Q: The target is a winged helix DNA-binding protein from Bacillota: MNELNEQILDAWIQLTTAINNERIVSEMPLNEALICRMLYHNKERNITATDLCGWTKMQKSQMNRTLISMEQKGWIHRQRSEKDKRQIFIVLNEDKMILYREQHEHILSIVNKLVDRIGEENANQALKLFNLIAQIAGEEIV

The starting binder is a nanobody, numbered sequentially along its chain: DVQLQASGGGSVQAGGSLRLSCVASQNIDIFSVVGWYRQVPGSQRERVALIGKDGTAAAGSVEGRFTISRDNAKNSIYLQMNNLKPEDSAVYYCRALHGDEYWGQGTQVTVSS

Co-folded model of the target and the binder:
Amino acid sequence: MNELNEQILDAWIQLTTAINNERIVSEMPLNEALICRMLYHNKERNITATDLCGWTKMQKSQMNRTLISMEQKGWIHRQRSEKDKRQIFIVLNEDKMILYREQHEHILSIVNKLVDRIGEENANQALKLFNLIAQIAGEEIV
Amino acid sequence: DVQLQASGGGSVQAGGSLRLSCVASQNIDIFSVVGWYRQVPGSQRERVALIGKDGTAAAGSVEGRFTISRDNAKNSIYLQMNNLKPEDSAVYYCRALHGDEYWGQGTQVTVSS
Repeated sequence: MNELNEQILDAWIQLTTAINNERIVSEMPLNEALICRMLYHNKERNITATDLCGWTKMQKSQMNRTLISMEQKGWIHRQRSEKDKRQIFIVLNEDKMILYREQHEHILSIVNKLVDRIGEENANQALKLFNLIAQIAGEEIV
Repeated sequence: DVQLQASGGGSVQAGGSLRLSCVASQNIDIFSVVGWYRQVPGSQRERVALIGKDGTAAAGSVEGRFTISRDNAKNSIYLQMNNLKPEDSAVYYCRALHGDEYWGQGTQVTVSS
């Protein structure tokens, strides 16, 4: 294992520690935040648990447990399709959308401060690298 | 930069009412979320109430005793607090969110039994 690989691992651990859900992202678990993000930004289409699994890369059993927890907390409800009664859609509750919006704007304020400090050119390069890494991780690690 | 000026705090006996006001230095209709939070010394800030651009509102754990409103024409955000309890004593802060976040300086509410 070379020195560069050890340095990348150290940087990843440090970044992950700094992003800790309790300190940066918000009051809700990351899994639930990702699902809220999918539902909120795609609220004009019908979204199934299968759609959420594909987008979040969560396994079906993990998704099912997470959706049950979110439903119990009042974040979502299930809606049976009138067109195809076998289809179940996951819907973000209207009274929770403003709570998601508050969290989203707070996270954006942190991202804005980061971009200001590293500069737009570095932020664009980081965006390209994050997208590439996420693509590779989805192919090789899962 | 946006400045938020909070006011309307004070001392009141349990069961009383107060109305908090927050005036923004810029037009508040650009903010996707505005709200009120409270903090007692040594604790985290607690969400009290939020109101969105479309008038959609959510309240925290205040059992329906508080009502948030916004008046875009007056650049103002209000919190009507009814049936106040000693546990409502805190510094109350207004907050506005749109790509960045802005906080008011706080206004003290003290509820005596």

How does it sit?

A: Every structure and binding outcome here is computed, not measured. The nanobody lies along a target helix. Its Val33 and Leu50 cover the target's Ile98 and neighbors, while its Tyr37, Arg47 and Arg95 converge on the target's Glu102. Its CDR3 loop continues along the target's Glu105, His106 and Asn112.

Q: True or false: Ser32Glu + Arg95Tyr strengthens predicted binding.

A: False; predicted binding gets far weaker. In the starting design, CDR1's Ser32 hydrogen-bonds to the target's Glu105, and CDR3's Arg95 forms a salt bridge with the target's Glu102. The variant has no reliable pose. Adding a negative charge and removing a positive one probably suits these glutamates poorly.

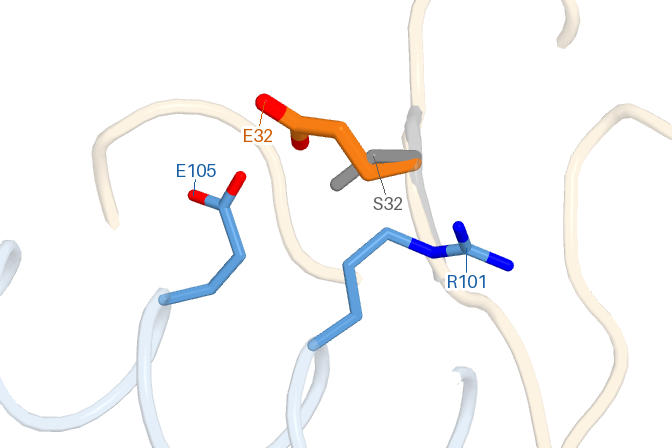
Ser32Glu on the earlier pose near Arg101 and Glu105, with the old side chain gray, the new one orange and target residues blue. In every panel, a dashed line is a polar contact in that particular model; only those that persist from model to model count as bonds in the text.

Q: Is Ile51Val + Arg95Gly an upgrade over the starting design?

A: No, it's a large predicted downgrade, with no trustworthy pose. Ile51 in CDR2 only grazes the target's Ile98, whereas Arg95 bonds to its Glu102 and His106. Glycine can replace neither bond, making it the likelier cause, though the mutations aren't separated.

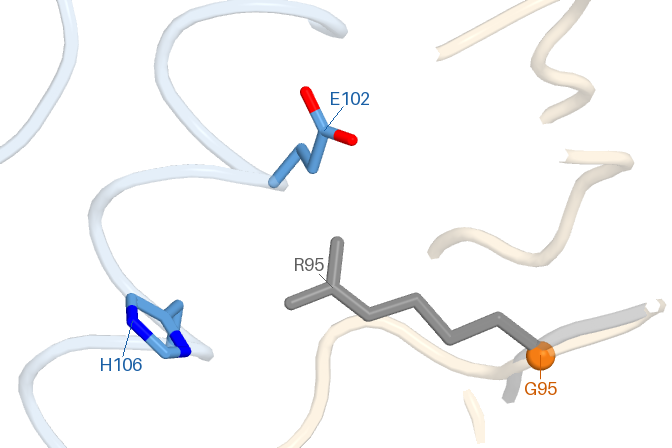
Arg95Gly on the earlier pose, with target Glu102 and His106.

Q: Tell me whether Val33Glu leaves binding better or worse.

A: Much worse, by prediction. Val33 in CDR1 nestles against the target's Ile98, Arg101 and Glu102, and with glutamate the placement becomes uncertain. Although that arginine could offer a partner, a charge probably fits badly between a hydrophobic side chain and another acid.

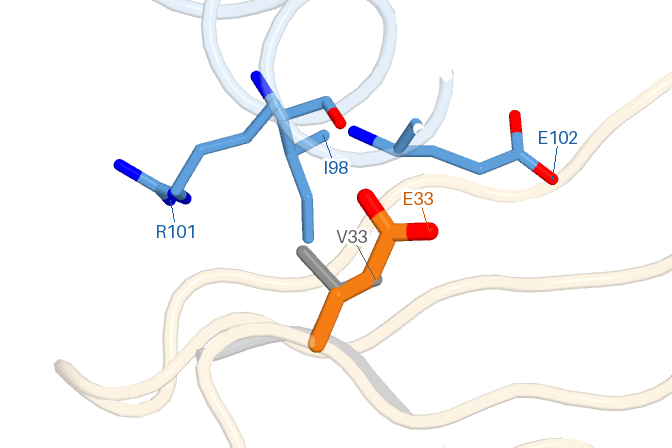
Val33Glu on the earlier pose, with target Ile98, Arg101 and Glu102.

Q: Does Leu97Tyr + Glu101Lys sacrifice binding strength?

A: Yes, predicted strength drops. In CDR3, Leu97 rests on the target's Glu102 and Glu105, and the binder's Glu101 hydrogen-bonds to the target's His106. No dependable pose emerges, and either the bulkier ring or the charge reversal could be responsible.

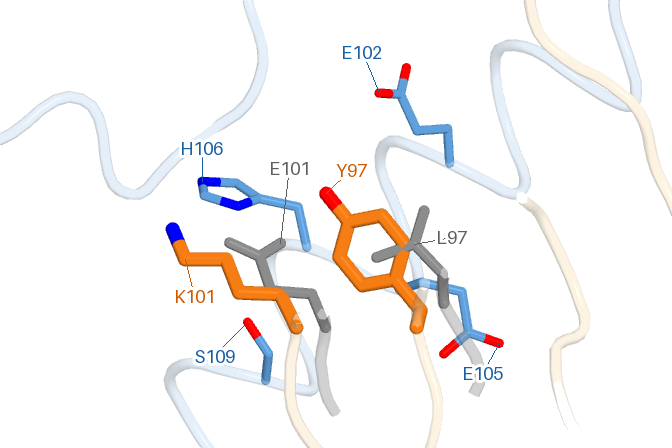
Leu97Tyr + Glu101Lys, with target Glu102, Glu105, His106 and Ser109.

Q: Could Ser32Tyr + Asp100Asn boost affinity?

A: Yes, binding is predicted to improve, and this design becomes the current lead. Tyr32 gives up serine's hydrogen bond but lies against both Arg101 and Glu105 of the target, plausibly covering their long side chains with its ring. CDR3's residue 100 brushes the target's Ser109 and Asn112 before and after. Losing its negative charge might also help near an acidic surface.

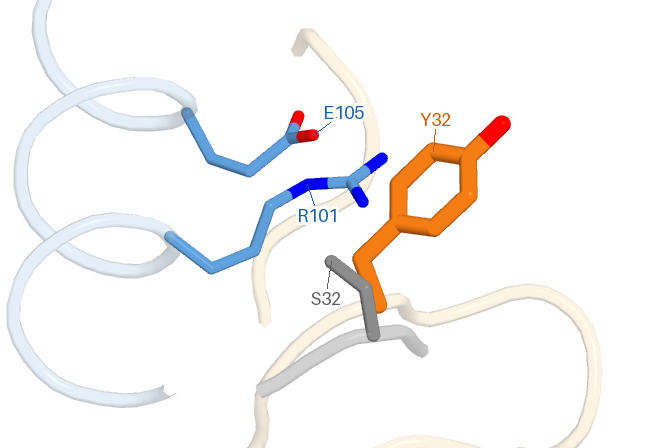
Ser32Tyr, with target Arg101 and Glu105.

Q: True or false: Gly52Val + Leu97Ile strengthens binding over the current lead.

A: False; computed binding is far weaker, and the pose is unresolved. Gly52 in CDR2 lightly touches the target's Ile98, and valine may crowd that spot. Isoleucine branches closer to the backbone than Leu97, so it may fit differently against the target's Glu102 and Glu105.

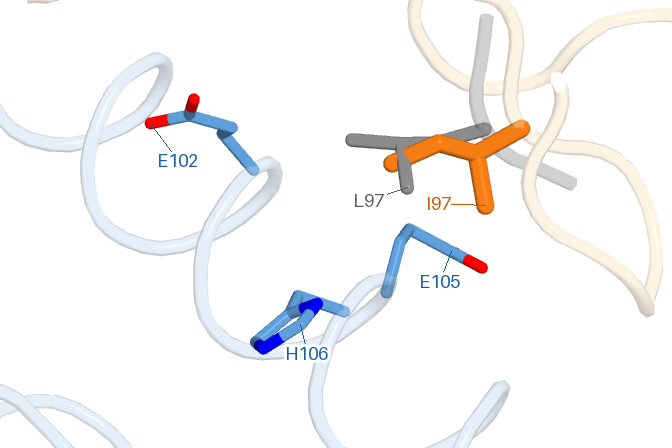
Leu97Ile, with target Glu102, Glu105 and His106.

Q: Is Arg95Phe + Leu97Lys an upgrade?

A: No, it's a steep predicted downgrade, without a credible pose. Phenylalanine cannot reproduce Arg95's bonds to the target's Glu102 and His106. Lysine might seem suited to the glutamates that Leu97 touches, but moving the positive charge there evidently doesn't compensate in this pair.

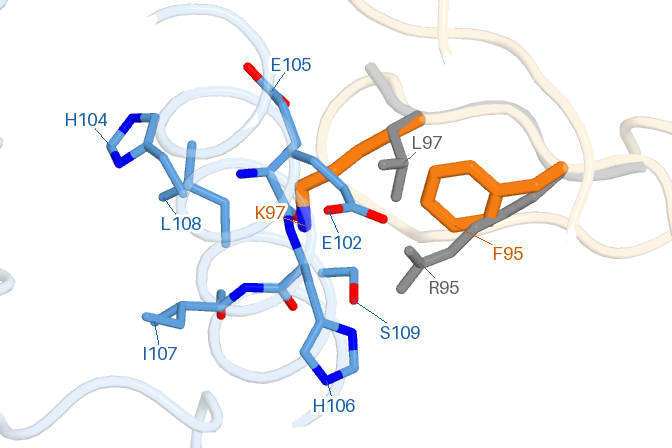
Arg95Phe + Leu97Lys on the earlier pose, with target residues including Glu102, Glu105 and His106.

Q: Does Val34Leu + His98Asn leave binding better or worse?

A: Better, by prediction, so both mutations join the current lead. CDR1's residue 34 has no consistent target contact in either form, and CDR3's residue 98 just skims the target's Glu105 in both. The contacts don't explain the gain; an effect on loop shape is only a guess.

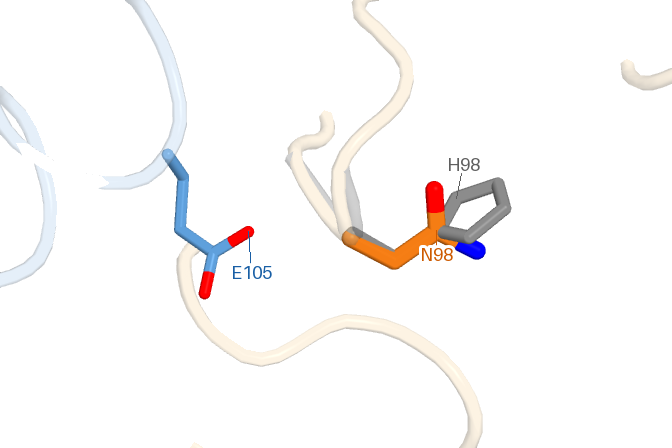
His98Asn, with target Glu105.

Q: Does Leu97His + Glu101Ser sacrifice strength?

A: Yes, a great deal is predicted to be lost, and the placement is unclear. Histidine puts a polar ring where Leu97 meets the target's Glu102 and Glu105. Serine may be too short to keep the binder's Glu101 bond to the target's His106.

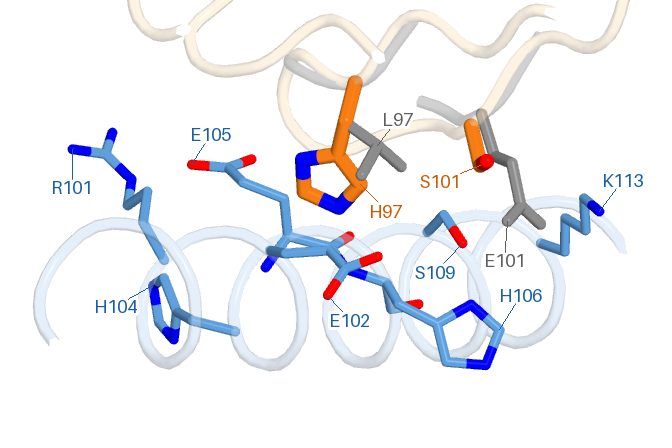
Leu97His + Glu101Ser on the earlier pose, with target residues including Glu102, Glu105 and His106.

Q: Could Tyr32Leu + Leu50Glu boost affinity?

A: No, predicted binding falls sharply, leaving no settled pose. Leucine removes the ring lying on the target's Arg101 and Glu105. CDR2's Leu50 covers the target's Ile98, Leu99 and Glu102, so glutamate there would probably bury a charge beside another acid.

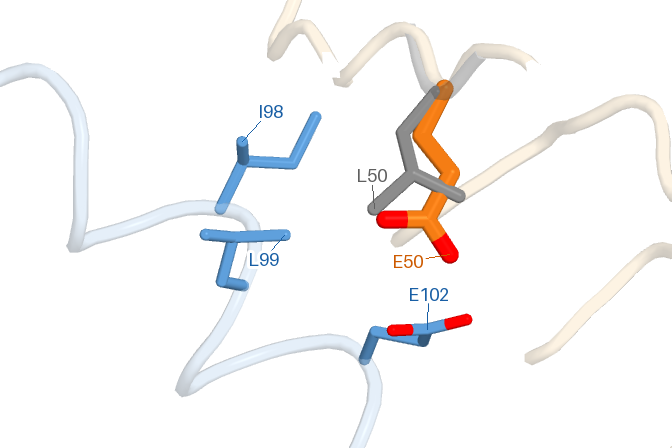
Leu50Glu on the earlier pose, with target Ile98, Leu99 and Glu102.

Q: True or false: Leu50Phe + Thr56Val strengthens binding.

A: False; predicted binding is far weaker. Phe50 keeps the target's Leu99 and Glu102 but loses its Ile98, which CDR2's residue 56 only grazes either way. The binder's Glu101 trades its bond to the target's His106 for a salt bridge with Lys113. Binder residues Arg47 and Leu97 lose some packing, while Ala58 and Arg95 gain some. The ring may be nudging the whole interface out of its fit.

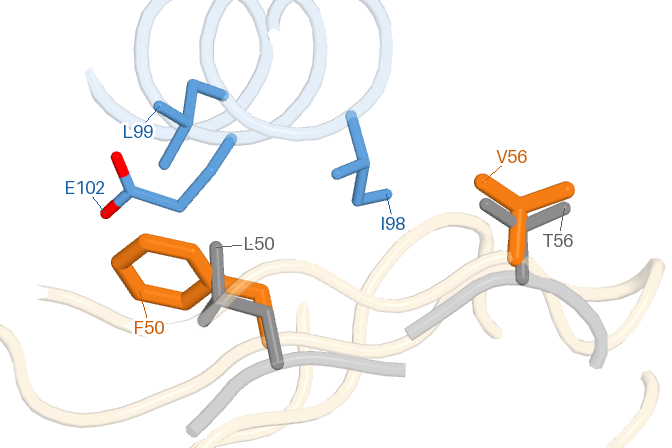
Leu50Phe + Thr56Val, with target Ile98, Leu99 and Glu102.

Q: Is Leu50Met + Gly52Asn an upgrade?

A: No, it's a predicted downgrade. Met50 keeps leucine's partners on the target, Asn52 presses more closely on the target's Ile98, and the binder's Glu101 gains a hydrogen bond to the target's Ser109. These contacts don't account for the loss, though methionine's flexibility or a polar amide against isoleucine could carry a cost.

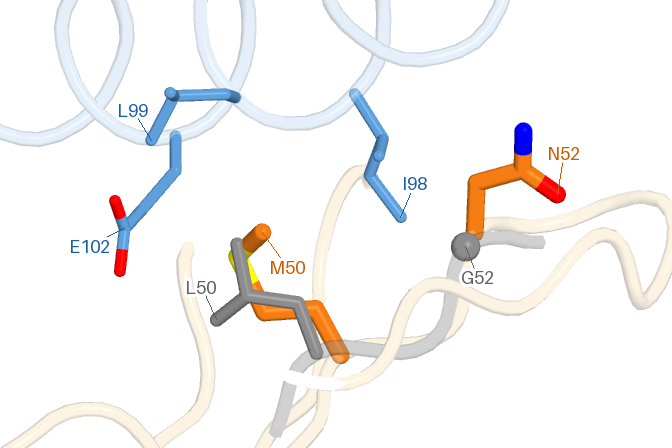
Leu50Met + Gly52Asn, with target Ile98, Leu99 and Glu102.

Q: Tell me whether Tyr32Arg + Leu97Val leaves binding better or worse.

A: Far worse in the prediction, with no convincing pose. Arginine could pair with the target's Glu105, but might be repelled by its Arg101, both of which Tyr32 touches. Valine may lack Leu97's reach toward the target's Glu102 and Glu105.

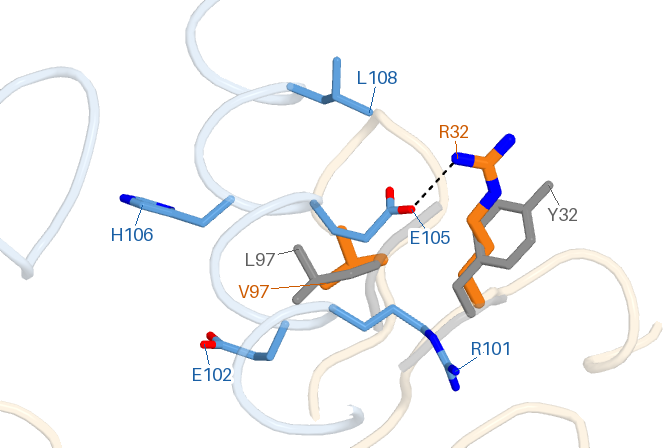
Tyr32Arg + Leu97Val, with target residues including Arg101, Glu102 and Glu105.

Q: Does Leu50Tyr + Gly99Trp sacrifice strength?

A: Yes, predicted strength falls heavily, and the pose is undetermined. CDR3's Gly99 comes close enough for a backbone hydrogen bond to the target's Glu105, an approach tryptophan could obstruct. Tyrosine may also be too bulky for Leu50's place over the target's Ile98 and Leu99.

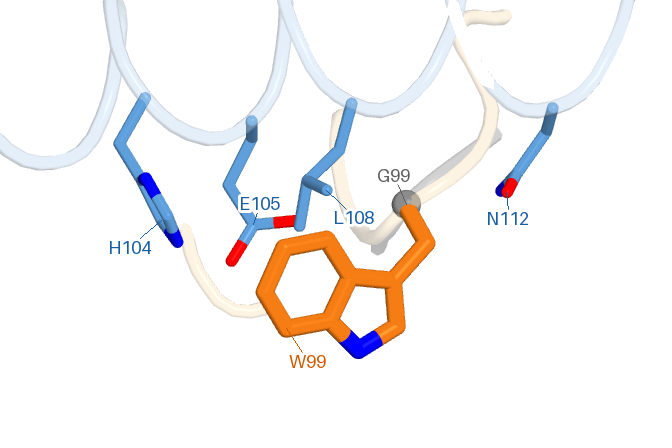
Gly99Trp on the earlier pose, with target His104, Glu105, Leu108 and Asn112.

Q: Could Ala58Tyr boost affinity?

A: Yes, binding is predicted to improve, making this the current lead. Ala58 in CDR2 grazes the target's Ile98, while Tyr58 makes no lasting target contact. Instead, the binder's Asp54 now packs against and hydrogen-bonds to the target's Tyr40, and forms a salt bridge with its Lys43. The benefit seems indirect, perhaps through repositioning CDR2.

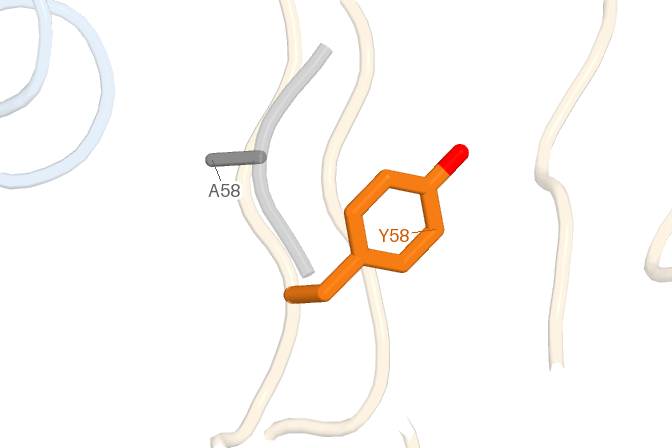
Ala58Tyr, with the old binder laid onto the new pose and no target residue near enough to draw.

Q: Which design is best overall?

A: The one carrying Ser32Tyr + Val34Leu + Ala58Tyr + His98Asn + Asp100Asn. It is predicted to bind far better than the start, with moderate confidence in its interface.

Its sequence is: DVQLQASGGGSVQAGGSLRLSCVASQNIDIFYVLGWYRQVPGSQRERVALIGKDGTAYAGSVEGRFTISRDNAKNSIYLQMNNLKPEDSAVYYCRALNGNEYWGQGTQVTVSS

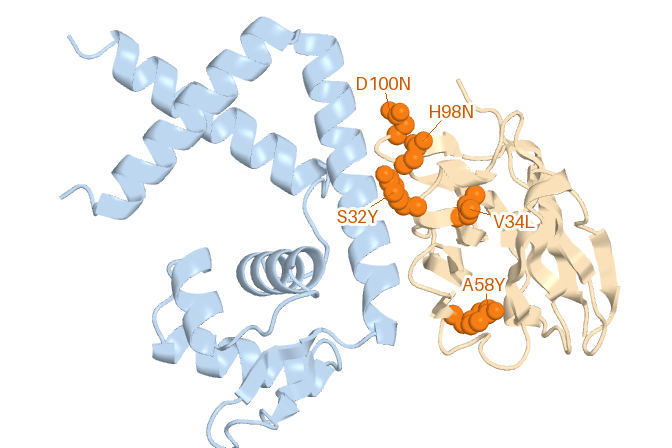
The final complex, with the target pale blue, the binder pale orange and the mutated side chains as orange spheres.

Q: What does this target want from a binder?

A: The predictions favor surrounding the target's Glu102 with hydrogen-bonding and positive side chains: the binder's Tyr37, Arg47 and Arg95. They favor compact hydrophobic packing from Val33, Leu50 and Leu97, and a tyrosine at 32 across the target's Arg101 and Glu105, although that arrived together with Asn100.

At one end, the binder's Gly99 backbone, Asn100 and Glu101 supply hydrogen bonds along the target's Glu105, His106, Ser109 and Asn112. At the other, an acid at binder position 54 reaches the target's Tyr40 and Lys43, apparently helped by Tyr58.

The predictions disfavor an acid at binder position 33. Designs that replace Leu50, Arg95, Leu97 or Glu101, or enlarge Gly52 or Gly99, also fare worse, though those mutations always come in pairs, so individual blame is uncertain. Overall, the predictions favor preserving the central contacts and adjusting the residues around them.